# Side-chain swaps in a minibinder against acyl-CoA synthetase

The target is an acyl-CoA synthetase from Vibrionaceae, possibly a single domain of it.

Target sequence: MSFVQRDLNIVVHIHRGKEKHGYELGTRQAWKCGEKAHRVKRIIGVIKGKVTCVIEDVTATLSTVNTNLCHSLDTEGRYIFIGGVCSNEADILVDKHHDLIFQKIKGLGQGHRYFTYDELNVQVRN

Starting binder: SQDEDEFEVLAALTRSALRYGGRPRARRKILELLDNFERNVRQQPSRLRRRKLRIIRRIRRILRRQ

Every structure and outcome here is a computed prediction, untested by experiment.

## E6N, R25M and N40T

In the starting binder, Glu6 rests against target Asn66, Arg25 forms a salt bridge with target Asp91, and Asn40 hydrogen-bonds to the target backbone at Asn66 and Asn68. Does the E6N, R25M, N40T mutant retain less predicted affinity than the start?

Yes, far less, so the start remains the current lead. The mutant cannot be placed reliably. Methionine has no charge and threonine reaches less far than asparagine, so lost polar contacts are a plausible cause.

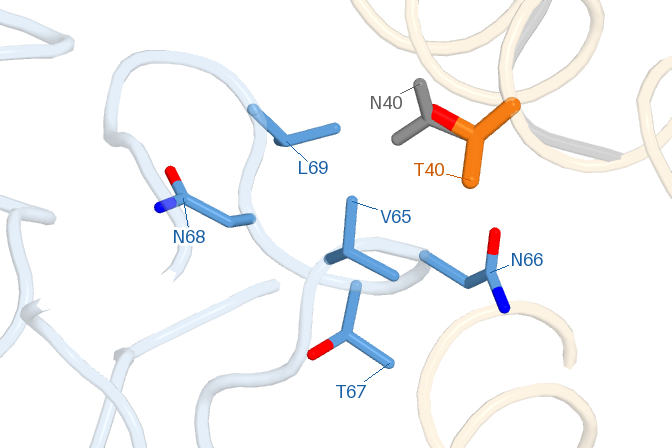
N40T overlaid on the earlier pose near target Asn66 and Asn68, with the old side chain gray, the new one orange and target residues blue. Dashes in these pictures mark polar contacts in a single prediction; the discussion ignores those that don't recur across predictions.

## D5L, L13M and R19N

Along the binder's first helix, Asp5 grazes the target around Thr61, Leu13 lies on target Ile82, and Arg19 pairs with target Asp57. Do D5L, L13M and R19N compromise predicted binding relative to the current lead?

Yes, severely. No dependable pose emerges. Neutral asparagine cannot keep the salt bridge, which may matter, though the swaps are not separated.

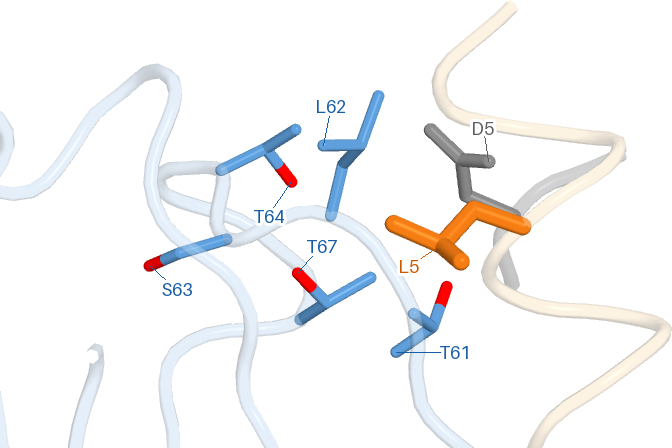
D5L overlaid on the earlier pose beside target Thr61, Leu62 and Thr64.

## Q2T and S16Q

Binder Gln2 brushes target Asn66, while binder Ser16 nestles against target Gly83 and Gly84, hydrogen-bonding to the latter's backbone. If you tried Q2T and S16Q, what outcome would you anticipate?

A steep decline in predicted binding, with the pose left uncertain. Serine fits close to the glycine backbone, where glutamine probably lacks room, although Q2T could contribute.

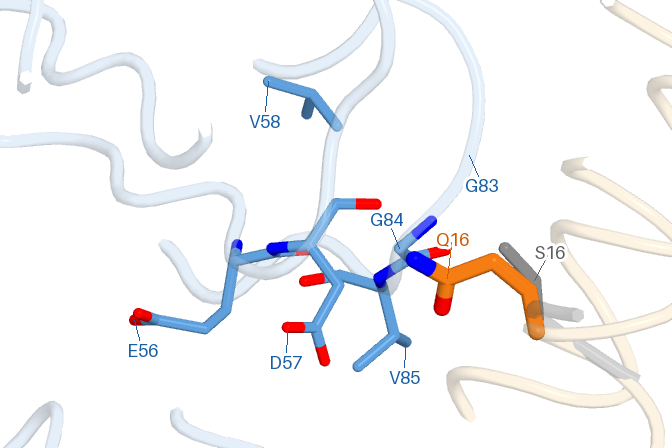
S16Q overlaid on the earlier pose near target Asp57, Gly83 and Gly84.

## V9F, R25W and F37N

Binder Val9 contacts target Thr67 and Ile82, Arg25 lies against target Asp91 and Leu93, and Phe37 covers target Thr67 and Leu69. Are V9F, R25W and F37N a gain, a loss or a wash?

A large predicted loss, without a trustworthy pose. Crowding at position 9, a missing salt bridge and reduced hydrophobic cover could each be responsible.

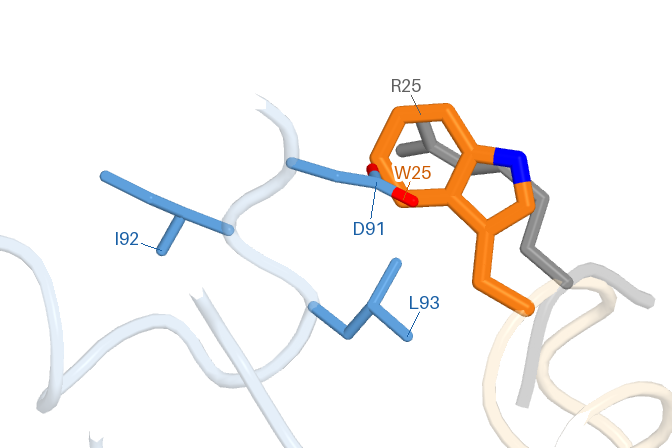
R25W overlaid on the earlier pose beside target Asp91, Ile92 and Leu93.

## E6Q, R23E and L33F

Binder Glu6 touches target Asn66, loop residue Arg23 hydrogen-bonds to the backbone of target Leu93, and Leu33 meets a target helix at Glu24 and Arg28. Do E6Q, R23E and L33F give better predicted affinity than the current lead has?

No, about equal, and the swaps are dropped. Binder Gln6 and Gln2 gain hydrogen bonds to target Asn66, while Glu23 loses touch with the target. Phe33 turns to target Leu69 and Ile82, and binder Leu13 comes off Ile82. These gains and losses may cancel.

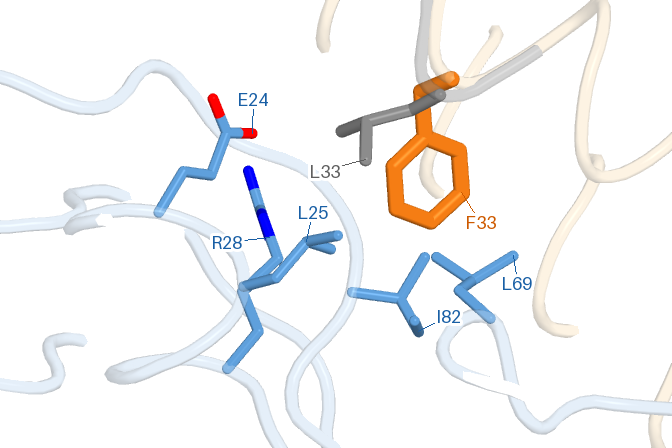
L33F among target Glu24, Arg28, Leu69 and Ile82.

## N36D, N40L and R61E

Binder Asn36 skims target Leu69, Asn40 bonds to the target's loop backbone, and Arg61, in the binder's third helix, makes no lasting contact. Does the N36D, N40L, R61E mutant retain less predicted affinity than the current lead?

Yes, much less, and its placement is unresolved. Leucine's side chain cannot hydrogen-bond. Both mutants lacking Asn40 fare badly, suggesting that its amide matters, though neither isolates it.

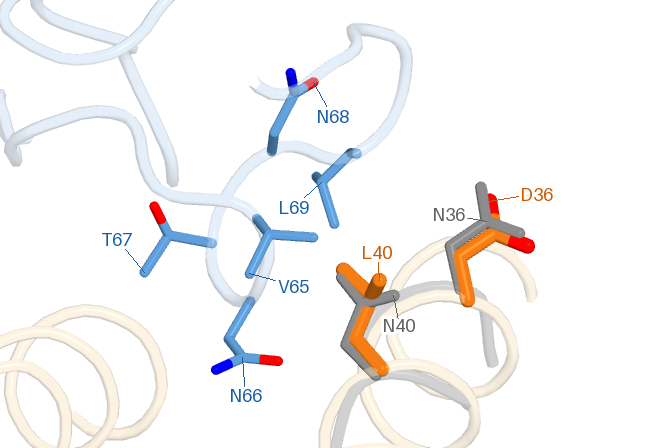
N40L and N36D overlaid on the earlier pose along target Val65 to Leu69.

## E8P and Y20L

Binder Glu8 lightly touches target Thr59 and Thr61. Tyr20 hydrogen-bonds to target Asp57 and lies over target Gly84 and Val85. Do E8P and Y20L compromise predicted binding?

Yes, greatly, leaving no reliable pose. Proline may distort the first helix, and leucine lacks both tyrosine's hydroxyl and its flat ring.

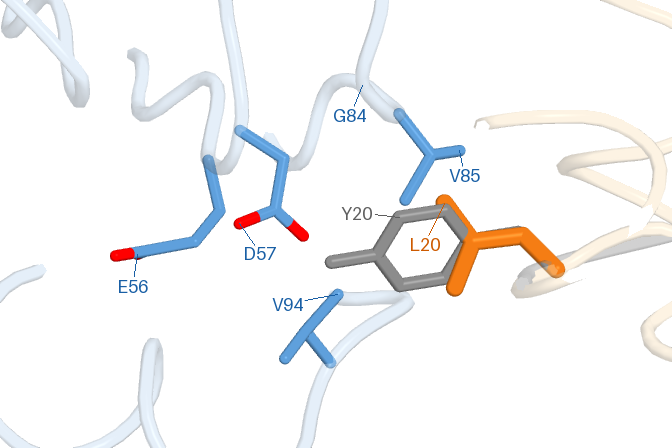
Y20L overlaid on the earlier pose near target Asp57, Gly84 and Val85.

## L13F and F37Y

Binder Leu13 sits on target Ile82, and Phe37 on target Thr67 and Leu69. What would you anticipate from L13F and F37Y?

An improvement in predicted binding, making this the current lead. Tyr37 keeps the Leu69 contact and hydrogen-bonds to the backbone of target Asn66, while Phe13 only grazes Leu69. Binder Lys29 gains a salt bridge to target Asp91, though binder Asn40 eases off Asn66. The added polar contacts may explain the gain, but the swaps share the credit.

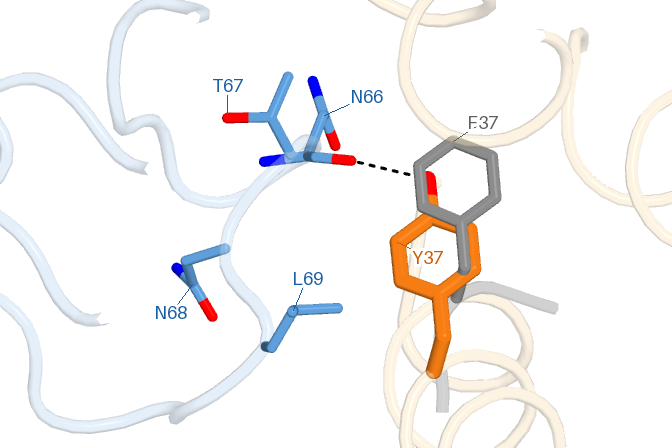
F37Y beside target Asn66, Thr67, Asn68 and Leu69.

## E6D, E8T and Y37F

In the current lead, Glu6 hydrogen-bonds to target Asn66, Glu8 to target Thr61, and Tyr37 to the Asn66 backbone. Quick check on E6D, E8T and Y37F: gain, loss or wash?

A heavy predicted loss, with no settled pose. Shortening both glutamates while removing the hydroxyl may disturb too much polar anchoring at once.

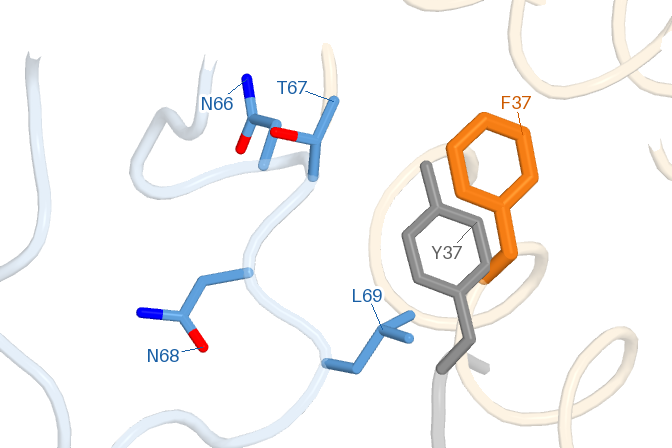
Y37F with target Asn66, Thr67, Asn68 and Leu69.

## Y37F and Q43R

Binder Tyr37 contacts target Asn66 and Leu69, whereas Gln43 has no regular target partner. Do Y37F and Q43R give better predicted affinity than the current lead has?

No, roughly the same, so the lead stands. Phe37 gives up the hydrogen bond but stays on Leu69, Arg43 brushes target Val65, and binder Ala26 settles onto target Val85. The hydroxyl seems dispensable in this setting.

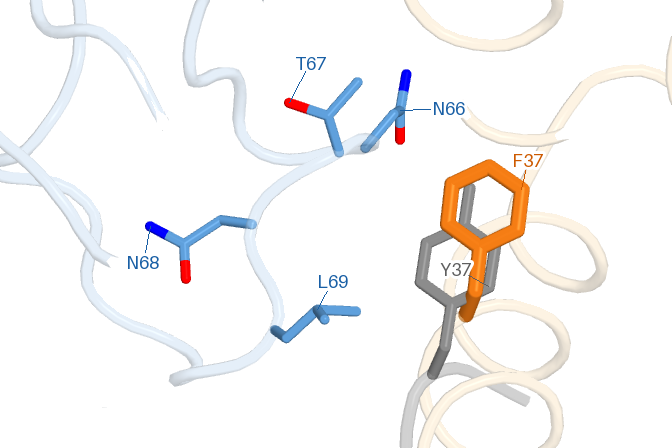
Y37F next to the target loop from Asn66 to Leu69.

## E6D and Y37F

Binder Glu6 and Tyr37 both hydrogen-bond to target Asn66. Does the E6D, Y37F mutant retain less predicted affinity than the current lead?

Yes, far less, and no pose is convincing. Since Y37F is tolerated alongside Glu6 and Arg43, the trouble may lie in altering both of these Asn66 partners in this background.

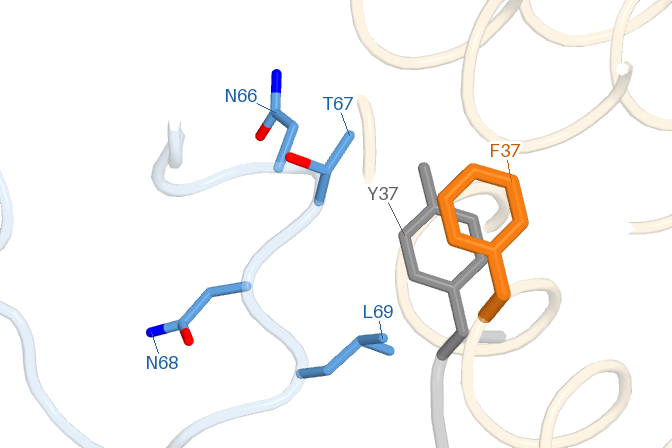
Y37F shown with target residues Asn66 through Leu69.

## E6D, E8P and F13L

Binder Glu6 and Glu8 bond to target Asn66 and Thr61 respectively, and Phe13 just reaches target Leu69. Do E6D, E8P and F13L compromise predicted binding relative to the current lead?

Yes, they do. Asp6 touches target Asn66 and Thr67 without a hydrogen bond, and Pro8 merely skims Thr61. Leu13 regains target Ile82, but binder Leu33 and Gln44 lose their packing. Missing hydrogen bonds and a proline-strained helix are plausible causes.

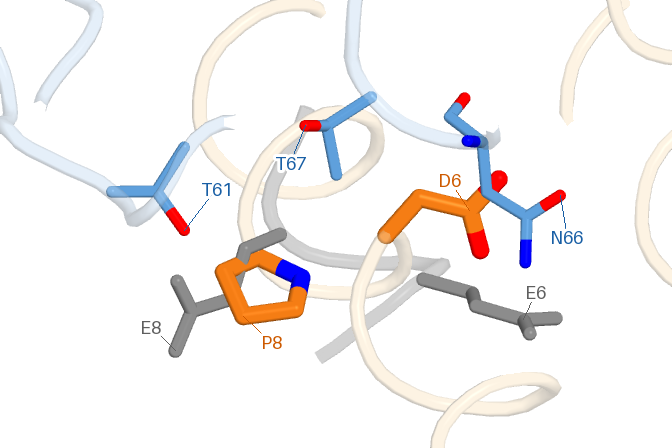
E6D and E8P near target Thr61, Asn66 and Thr67.

## E6D, E8T and Q43R

Again binder Glu6 and Glu8 hold target Asn66 and Thr61, while binder Gln43 stands free. If you tried E6D, E8T and Q43R, what would you anticipate?

Improved predicted binding, and all three swaps carry forward. Their own contacts do not explain it: Asp6 and Thr8 only graze the target, and Arg43 finds no steady partner. The second helix may seat better, since binder Ala26 gains contact with target Val85, Asn36 with target Leu69, and Asn40 with the backbone of target Asn66.

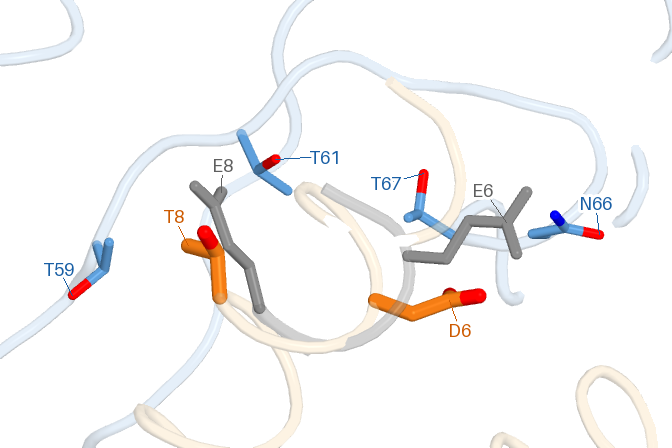
E6D and E8T near target Thr59, Thr61, Asn66 and Thr67.

## A26M and Q44H

Ala26, in the binder's second helix, touches target Val85, and Gln44, in the following loop, leans on target Asn66. Are A26M and Q44H a gain, a loss or a wash?

A predicted gain, and this mutant becomes the current lead. Met26 spans target Val85 and Leu93, and His44 rests on target Val65. Binder Gln2 and Asp5 now meet target Thr64, and Asp6 hydrogen-bonds to target Asn66. Broader packing probably helps, though neither swap is tested alone.

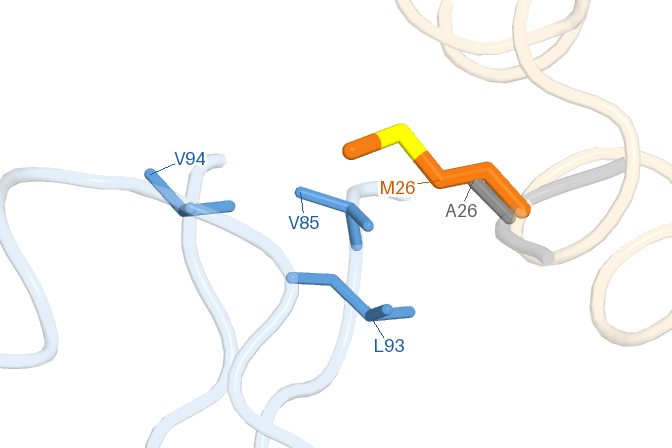
A26M beside target Val85, Leu93 and Val94.

## Y37F and H44Q

Binder Tyr37 now lies across target Asn66, Thr67 and Leu69, with His44 on target Val65. Do Y37F and H44Q give better predicted affinity than the current lead has?

No, far poorer. The binder adopts a different pose, with Phe37 against target Phe102 and Gln44 out of steady contact. Changing two residues that hold the same target loop may loosen the original arrangement.

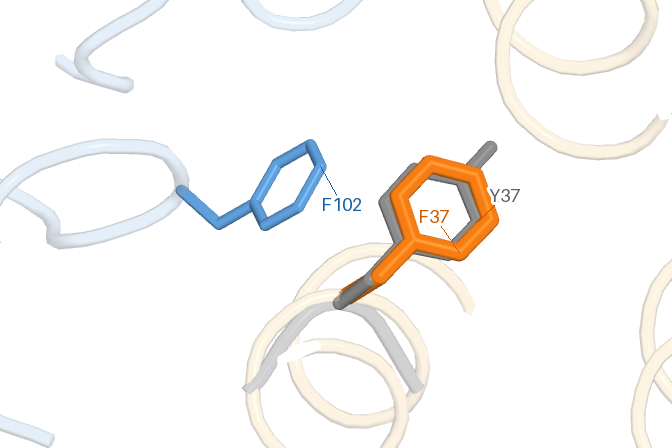
Y37F near target Phe102, with the old binder overlaid on the new pose.

## F13L, M26A and Y37F

Binder Phe13 now contacts target Ile82, Met26 covers target Val85 and Leu93, and Tyr37 lies on the target's Asn66 loop. Does the F13L, M26A, Y37F mutant retain less predicted affinity than the current lead?

No, it holds more, and takes the lead. Leu13 and Phe37 keep their predecessors' partners, while Ala26 keeps only Val85. Binder Asp5 gains packing and a backbone hydrogen bond at target Leu62, and Thr8 settles onto target Thr61. Smaller side chains may let the first helix approach this strand. Every poor mutant combining Asp6 and Phe37 also carries Phe13, hinting that these positions depend on one another.

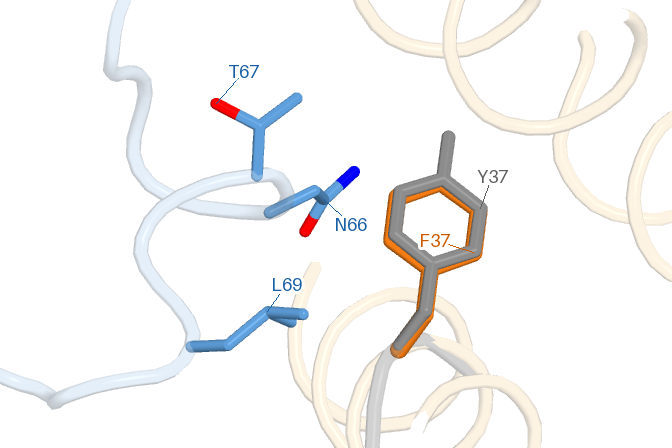
Y37F against target Asn66, Thr67 and Leu69.

## What the target wants from a binder

That last mutant is the best overall and is predicted to bind far better than the start, from which it differs by E6D, E8T, Q43R and Q44H.

Final binder: SQDEDDFTVLAALTRSALRYGGRPRARRKILELLDNFERNVRRHPSRLRRRKLRIIRRIRRILRRQ

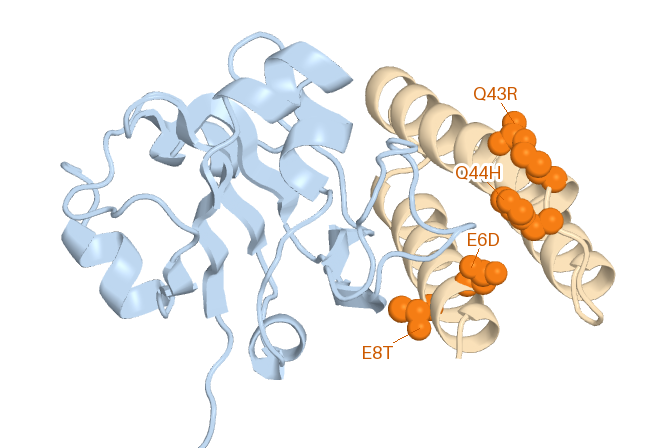
The final complex, with the target pale blue, the binder pale orange and side chains that differ from the start as orange spheres.

The predictions favor a compact hydrophobic center: binder Val9, Ala12 and Leu13 around target Ile82, and an aromatic ring at position 37 over target Leu69. Tyrosine serves there alongside Phe13, and phenylalanine alongside Leu13. Alanine suffices at position 26.

Around that center they favor polar partners. Binder Asp6, Asn40 and His44 engage target Asn66, while binder Asp5, Thr8 and Arg15 line the target strand from Thr59 to Leu62. A small Ser16 fits against target Gly84, Arg19 and Tyr20 hold target Asp57, and positively charged Arg25 and Lys29 meet target Asp91.

They disfavor proline in the first helix, bulk at binder positions 9 and 16, and loss of Asn40, Tyr20, the ring at 37 or the salt-bridging arginines. Because every mutant combines swaps, these preferences are inferences, and a swap's value can change with the rest of the binder.